# A nanobody against a TerB family tellurite resistance protein

The starting design was a nanobody of 120 residues, which sat against a largely helical surface of a bacterial TerB family tellurite resistance protein. All structures and binding outcomes here were predicted by computation, and none came from an experiment.

Target: MFLNKLSNNEKNAFLELAHYIARSDNDFSDKQKAIIQTYCLEMQINNIDFNQSSFEIKSVLENFKTENSQKIILLELMALVYSDNILHDKERDVLNQIIEIFNFNPALLNVYSEWTKSILAITAQGQALLEL

Starting nanobody: DVQLVESGGGLVQPGGSLRLSCAASGDTSRIVGTGWYRQAPGKQRELVATIYIFGSTDYADSVKGRFTISRDNAKNTVYLQMNSLRPEDTAVYYCNAQKAVGPYIIRDYWGQGTLVTVSS

Predicted starting complex, target first:
Amino acid sequence: MFLNKLSNNEKNAFLELAHYIARSDNDFSDKQKAIIQTYCLEMQINNIDFNQSSFEIKSVLENFKTENSQKIILLELMALVYSDNILHDKERDVLNQIIEIFNFNPALLNVYSEWTKSILAITAQGQALLEL
Amino acid sequence: DVQLVESGGGLVQPGGSLRLSCAASGDTSRIVGTGWYRQAPGKQRELVATIYIFGSTDYADSVKGRFTISRDNAKNTVYLQMNSLRPEDTAVYYCNAQKAVGPYIIRDYWGQGTLVTVSS
């Protein structure tokens, strides 16, 4: 929803981060793959061949230099991790690590989580109404 | 609102080649990926290959190096070149299009399928 506000460097870094978190529980679902494609469409960039062995979270997060960009990526990652309506423990650990590295209030996770659950539900309802 | 028509299936001997086509019509805006799945009798439908809107591709390990997916944007058509065919490639091949229909929502559209039989 907000990824078009990122710089080109930030867009590439976000895509690496999305792949990392989606694969953190070894269950990179079809829904998560689909959401990453919606990210690529919004950002107007190719998907990547993710290399887990070269990924370093602190280095990737250094690309997000403004508080606005940092909040955007945290919020957008919530849609990815809540794709099956369940926040898995390993995904929660990655999100908490991001919040800690950015030095955000830990309560932000709950606020963004509740907003994300609401937007996913309303969007799904809207799509269902078009199919009646 | 997206219709997919497959063609090019048939009977071929092991080691042979086929080229499948998938023509898309209707509202093809916001399609993010088009590709091929296959289903053999008694098995689950599985990904074969996908080509994404910006040109990246994804292949099943079982077909890497033998199958090539390509796209003709002017014709809204995706092709699957299948070389070095094996009996285990026998299946109904379904075209699939993934369309972004809202924030974080992909809708799948499916063709009717085309039968590929690899037999001597």
């Amino acid at each position: 929803m907000f990824l078009n506000k990122l710089s080109n460097n930030e867009k590439n870094a976000f895509l690496e981060l999305a792949h990392y978190i989606a694969r953190s529980d070894n269950d990179f679902s079809d829904k998560q793959k689909a959401i990453i494609q919606t990210y690529c469409l919004e950002m107007q960039i190719n998907n990547i061949d993710f290399n887990q062995s070269s990924f370093e979270i602190k280095s990737v997060l250094e690309n997000f230099k403004t508080e606005n960009s940092q909040k955007i990526i945290l919020l957008e990652l919530m849609a990815l991790v809540y794709s099956d309506n369940i926040l898995h423990d390993k995904e929660r650990d990655v999100l908490n690590q991001i919040i800690e590295i950015f030095n955000f209030n830990p309560a932000l996770l709950n606020v963004y989580s509740e907003w994300t659950k609401s937007i996913l539900a309303i969007t799904a309802q809207g799509q269902a109404l078009l199919e009646l | 609102d997206v219709q997919l028509v497959e063609s090019g299936g048939g009977l071929v001997q092991p080691g042979g080649s086929l080229r499948l086509s998938c023509a898309a019509s209707g509202d093809t805006s916001r399609i993010v990926g088009t590709g091929w799945y296959r289903q053999a009798p008694g098995k689950q439908r599985e990904l074969v290959a996908t080509i994404y809107i910006f040109g990246s591709t994804d292949y099943a390990d079982s077909v890497k190096g033998r199958f090539t997916i390509s796209r003709d944007n002017a014709k809204n058509t995706v092709y699957l070149q299948m070389n070095s065919l094996r009996p285990e490639d026998t299946a109904v091949y379904y075209c699939n299009a993934q369309k972004a229909v809202g924030p974080y929502i992909i809708r799948d559209y499916w063709g009717q399928g085309t039968l590929v039989t690899v037999s001597s």

Numbering runs sequentially along each chain, rather than by an antibody scheme. The binder's CDR1 and CDR2 lay along the target from Gln37 to Asn46. CDR3 reached from target Ala34 and Thr38 across to Thr123, Gln127 and Glu131, with its Tyr104 among Met1, Ile35, Tyr39, Ala79 and Leu120.

At each step, a script made substitutions in the best binder so far, which we will call the reference.

## CDR3 and its neighbours

Step 1 was V101I, at a valine resting against target Gln127. It came out level in the prediction, so the reference stayed. Isoleucine kept the contact and added a backbone hydrogen bond to Gln127, but its extra carbon apparently offered little.

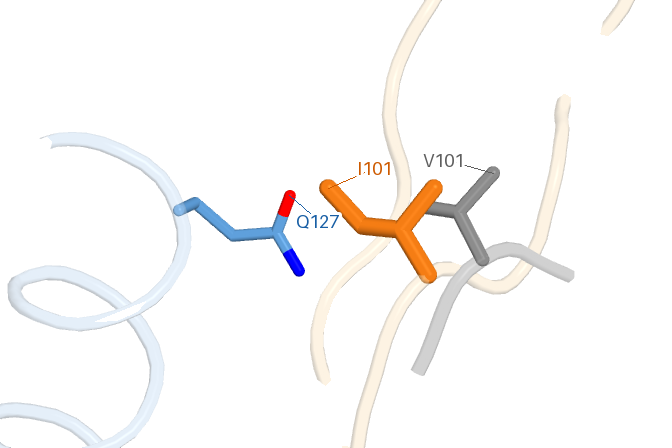
V101I beside target Gln127, with the old side chain gray, the new one orange and the target's residues blue. Dashes in these pictures mark polar contacts in a single prediction; the text goes by what most predictions agree on, which may be fewer bonds.

Step 2, Q98L, replaced a glutamine with no steady hold on the target. The variant came out behind and was dropped. Leucine found no partner either, while binder Tyr104 lost touch with target Ile35 and Tyr39, so the cost may have been indirect.

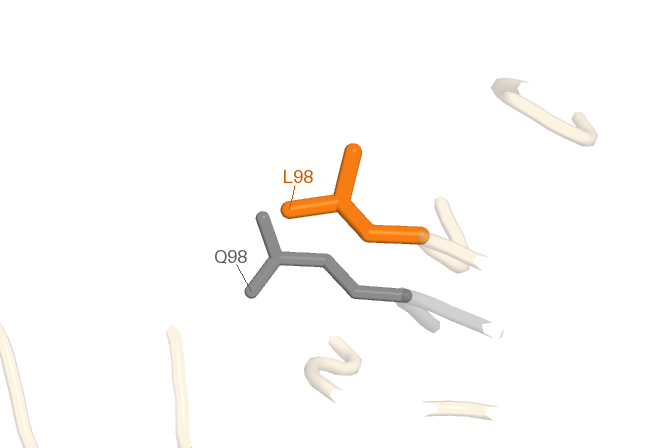
Q98L, with no target residue close enough to be drawn.

Step 3 combined F54I+S56R+Y104V. Phe54 had lain against target Gln44, Ile45 and Asn46, and Ser56 had grazed Asn46 and Asn47. Tyr104, besides its nonpolar contacts, had hydrogen-bonded to target Glu76 and the Met1 backbone. The prediction put this trio behind the reference. The pose shifted, Ile54 moved to target Cys40 and Leu41, and Arg56 formed a salt bridge with Asp49. Val104 lost both hydrogen bonds, a plausible cost, though no single substitution could be blamed.

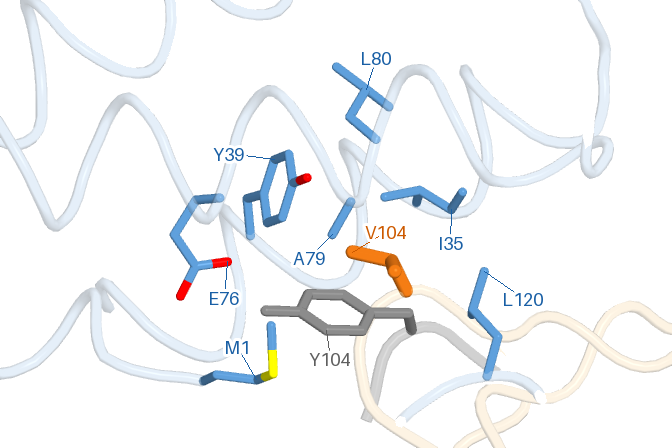
Y104V among target Met1, Ile35, Tyr39, Glu76, Ala79, Leu80 and Leu120.

In step 4, R107H replaced an arginine that formed a salt bridge with target Glu131. The result was a tie, leaving the reference in place. The shorter, mostly neutral histidine only brushed Glu131, which suggested that the bridge contributed little.

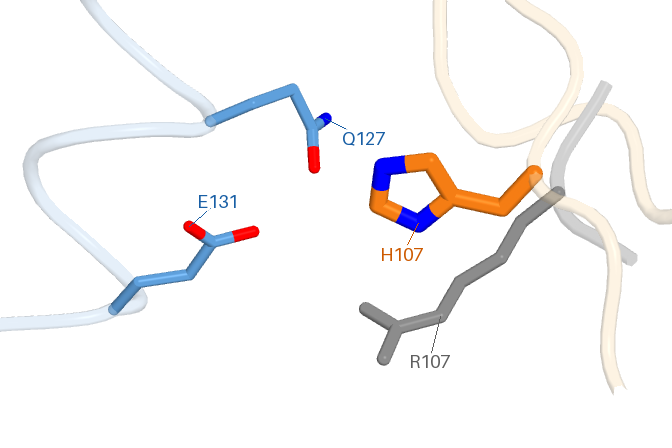
R107H near target Gln127 and Glu131.

## Around the target's Lys33 and Gln37

Step 5 paired Y52W+A100E. Tyr52 had leaned on target Gln37, and Ala100 had scarcely reached Thr38 and Leu41. This pair came out ahead in the prediction and became the reference. Trp52 spread across target Lys33, Ala34 and Gln37, while Glu100 settled against Thr38. The larger ring probably covered the helix better, although this step could not divide the credit.

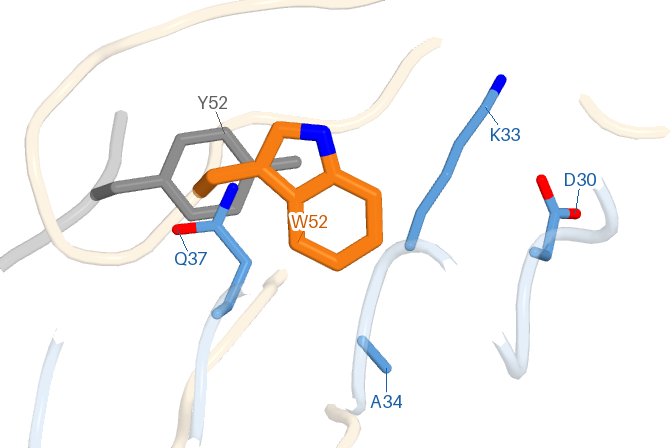
Y52W beside target Asp30, Lys33, Ala34 and Gln37.

Next, step 6 tried D58S+V101R, where Asp58 had made a salt bridge with target Lys33 and Val101 met Gln127. The design fell behind and was set aside. Arg101 retained the Gln127 contact, but Ser58 hardly reached Lys33. Losing the charge pair was the likelier cause, though it was not tested alone.

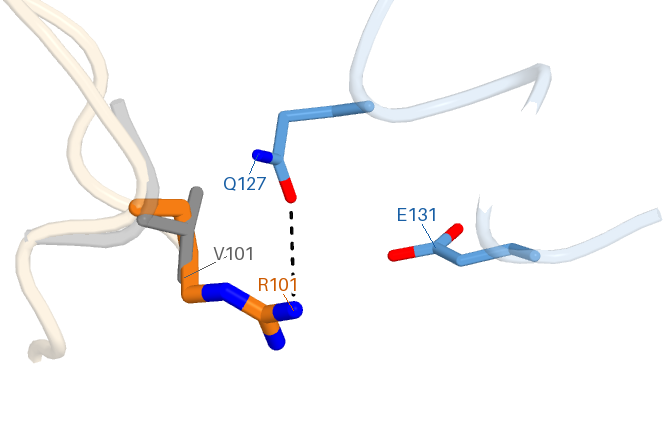
V101R near target Gln127 and Glu131.

Step 7, W52Q+D58E, changed both the ring covering target Lys33, Ala34 and Gln37 and the acid paired with Lys33. It came out far behind in the prediction. Gln52 hydrogen-bonded instead to the backbone of target Asn47, and Glu58 had no stable partner. Giving up the ring's coverage and the salt bridge together probably undermined this side of the interface.

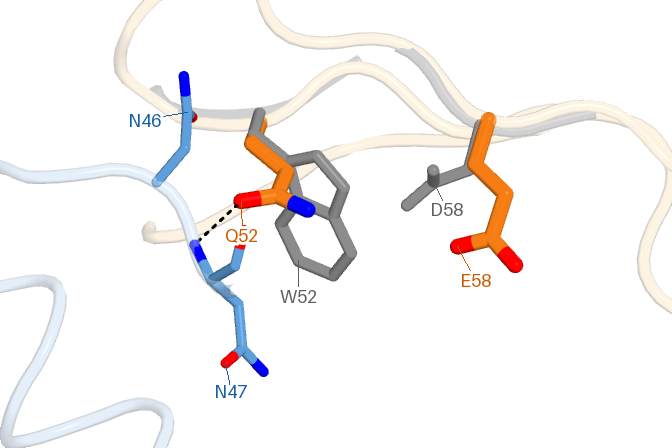
W52Q+D58E near target Asn46 and Asn47, with the old binder laid onto the new pose.

## From CDR1 to CDR2

With step 8 came T28I, at a CDR1 threonine that made no lasting target contact. The prediction was essentially unchanged, and threonine stayed. Isoleucine also remained out of contact, presumably leaving its nonpolar surface nothing to cover.

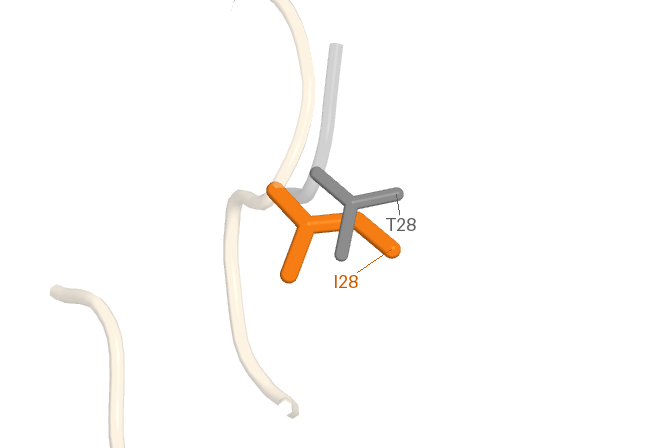
T28I, with no target residue near enough to be shown.

Step 9 made S56E, at a serine now just skimming target Gln37. Glutamate came out ahead and was carried forward. It hydrogen-bonded to target Gln37 and Asn47. Its longer side chain likely brought a carboxylate within reach of two amides, both good hydrogen-bond donors.

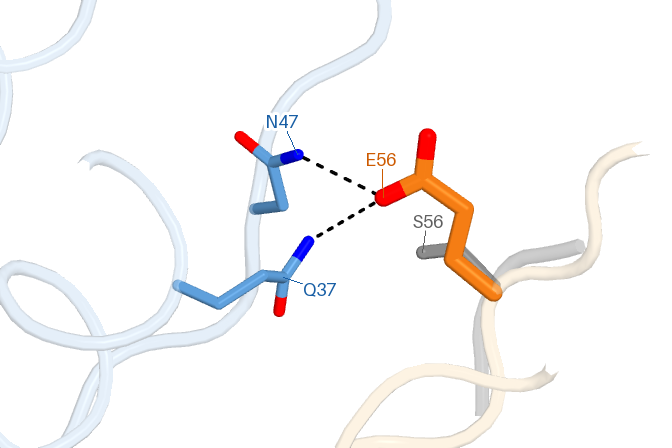
S56E with target Gln37 and Asn47.

## Across CDR2 and CDR3

Step 10 brought together D58E+Q98L+I105T. Asp58 had paired with target Lys33, Gln98 had lightly touched Asp30 and Ala34, and Ile105 had rested on Leu120 and Thr123. The prediction placed the combination ahead, making it the new reference. Glu58 kept the salt bridge and also lay along Lys33, Leu98 met Ala34, and Thr105 retained only Thr123.

Two of these substitutions had appeared in losing designs. Leucine now had a partner it had lacked in step 2, and Glu58 now had Trp52 in the same loop. The surroundings may therefore have mattered, but the gain belonged to the three as a group.

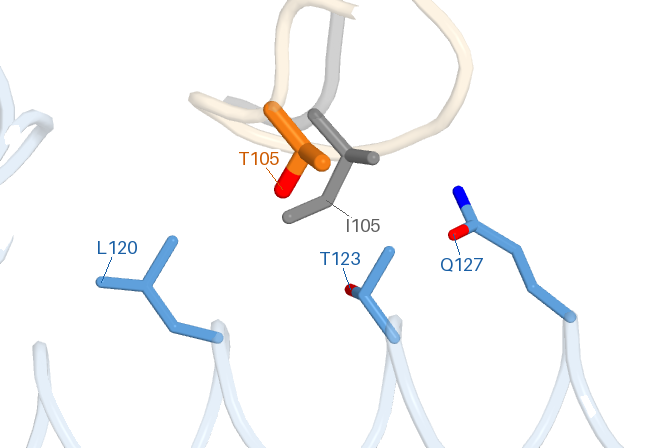
I105T near target Leu120, Thr123 and Gln127.

Step 11 tested V101N, where valine touched target Gln127 and bonded to it through the backbone. The two designs finished even, and valine was retained. Asparagine traded the packing for another hydrogen bond to Gln127. Like isoleucine earlier, it suggested a tolerant position.

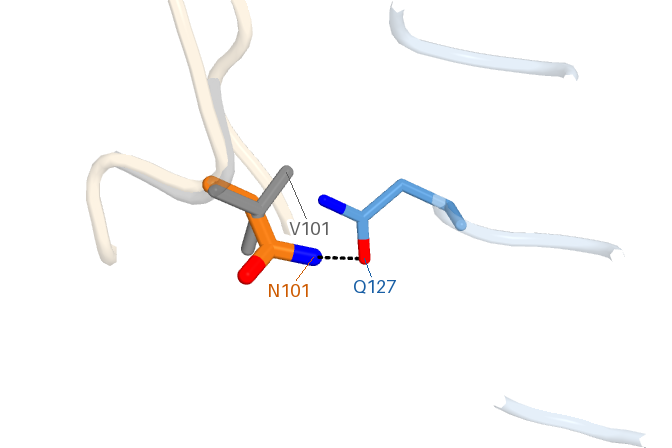
V101N beside target Gln127.

Step 12 was Y104D. The tyrosine by now contacted target Met1, Tyr39, Ala79, Trp115 and Ile119, and hydrogen-bonded to Glu76. Aspartate came out behind, so tyrosine stayed. Although Asp104 hydrogen-bonded to target Tyr39, it lost Met1, Trp115 and Ile119 and put a negative charge near Glu76. Poorer filling and repulsion probably both counted.

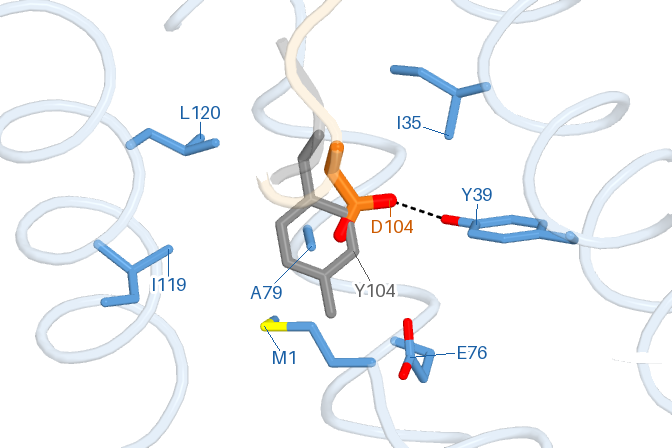
Y104D among target Met1, Ile35, Tyr39, Glu76, Ala79, Ile119 and Leu120.

In step 13, F54L replaced a ring lying against target Cys40 and Leu41. Leucine moved the design ahead in the prediction and joined the reference. It kept Cys40, gave up Leu41, and gained both packing and a backbone hydrogen bond with Gln37. The smaller side chain may have let the loop settle against the helix.

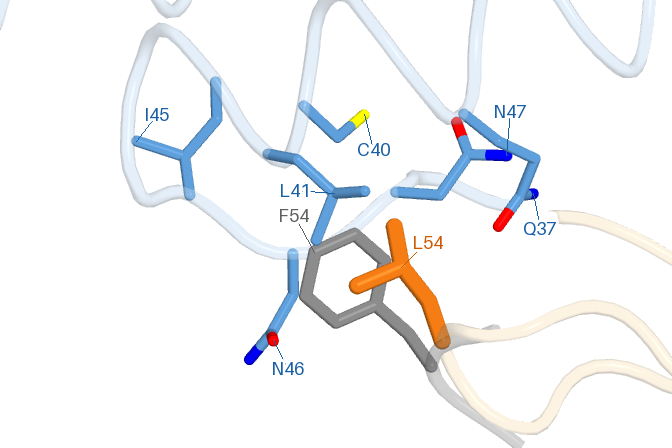
F54L near target Gln37, Cys40, Leu41, Ile45, Asn46 and Asn47.

Step 14 combined E58D+Y104H+I106L. Glu58 had paired with target Lys33, Tyr104 had filled its site beside Glu76, and Ile106 had touched Lys31, Ala34 and Ile35. This variant landed far behind and was discarded. Asp58 preserved the salt bridge and Leu106 lost only Ile35, but His104 kept just Ala79. That loss was the leading suspect, consistent with the other tyrosine replacements, though it was not isolated.

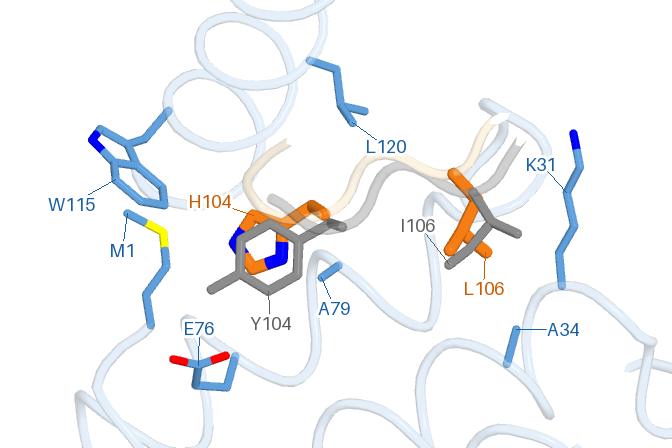
Y104H+I106L among target Met1, Lys31, Ala34, Glu76, Ala79, Trp115 and Leu120.

Step 15, W52Y, put tyrosine back where tryptophan covered target Lys33, Ala34 and Gln37. The reversal came out behind in the prediction, and tryptophan remained. Tyrosine reached Lys33 and Gln37 but missed Ala34. As a lone substitution, it supported the idea that the broader ring had helped in step 5.

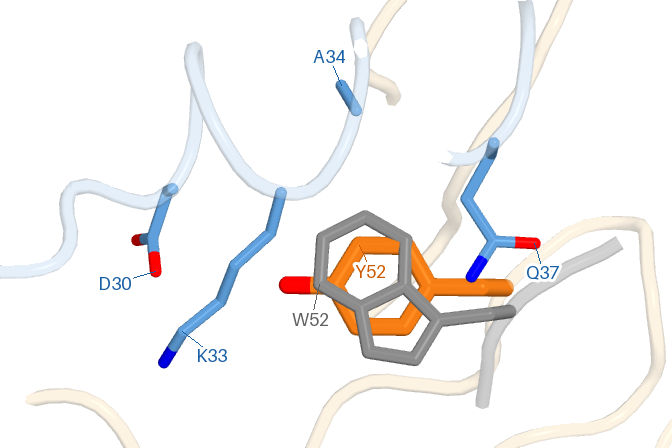
W52Y beside target Asp30, Lys33, Ala34 and Gln37.

## The whole interface

The best design was the one from step 13, carrying Y52W+F54L+S56E+D58E+Q98L+A100E+I105T. It came out far ahead of the start in the prediction, with a confidently modelled interface.

Final nanobody: DVQLVESGGGLVQPGGSLRLSCAASGDTSRIVGTGWYRQAPGKQRELVATIWILGETEYADSVKGRFTISRDNAKNTVYLQMNSLRPEDTAVYYCNALKEVGPYTIRDYWGQGTLVTVSS

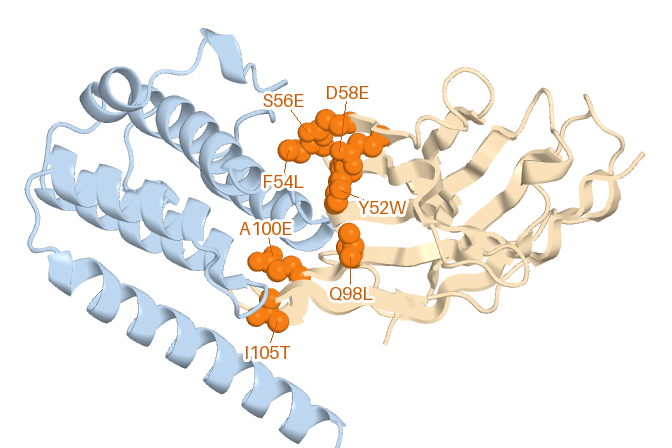
The final complex, with the target pale blue, the binder pale orange and the side chains that differ from the start as orange spheres.

So what did this target want? At binder position 104, the predictions favored tyrosine, with a ring to fill a largely nonpolar site and a hydroxyl for target Glu76. Along the target's Lys33 to Cys40 helix, they favored a broad tryptophan at binder position 52, leucine at 54, and glutamate at 56 to reach target Gln37 and Asn47. An acid at 58, paired with target Lys33, also seemed useful.

Leu98, Glu100 and Thr105 were supported only in combination, while binder positions 28, 101 and 107 tolerated the single substitutions tried. The changes to avoid, according to the predictions, were smaller side chains at 52 or 104, an acid at 104 beside target Glu76, and probably the loss of the salt bridge to target Lys33.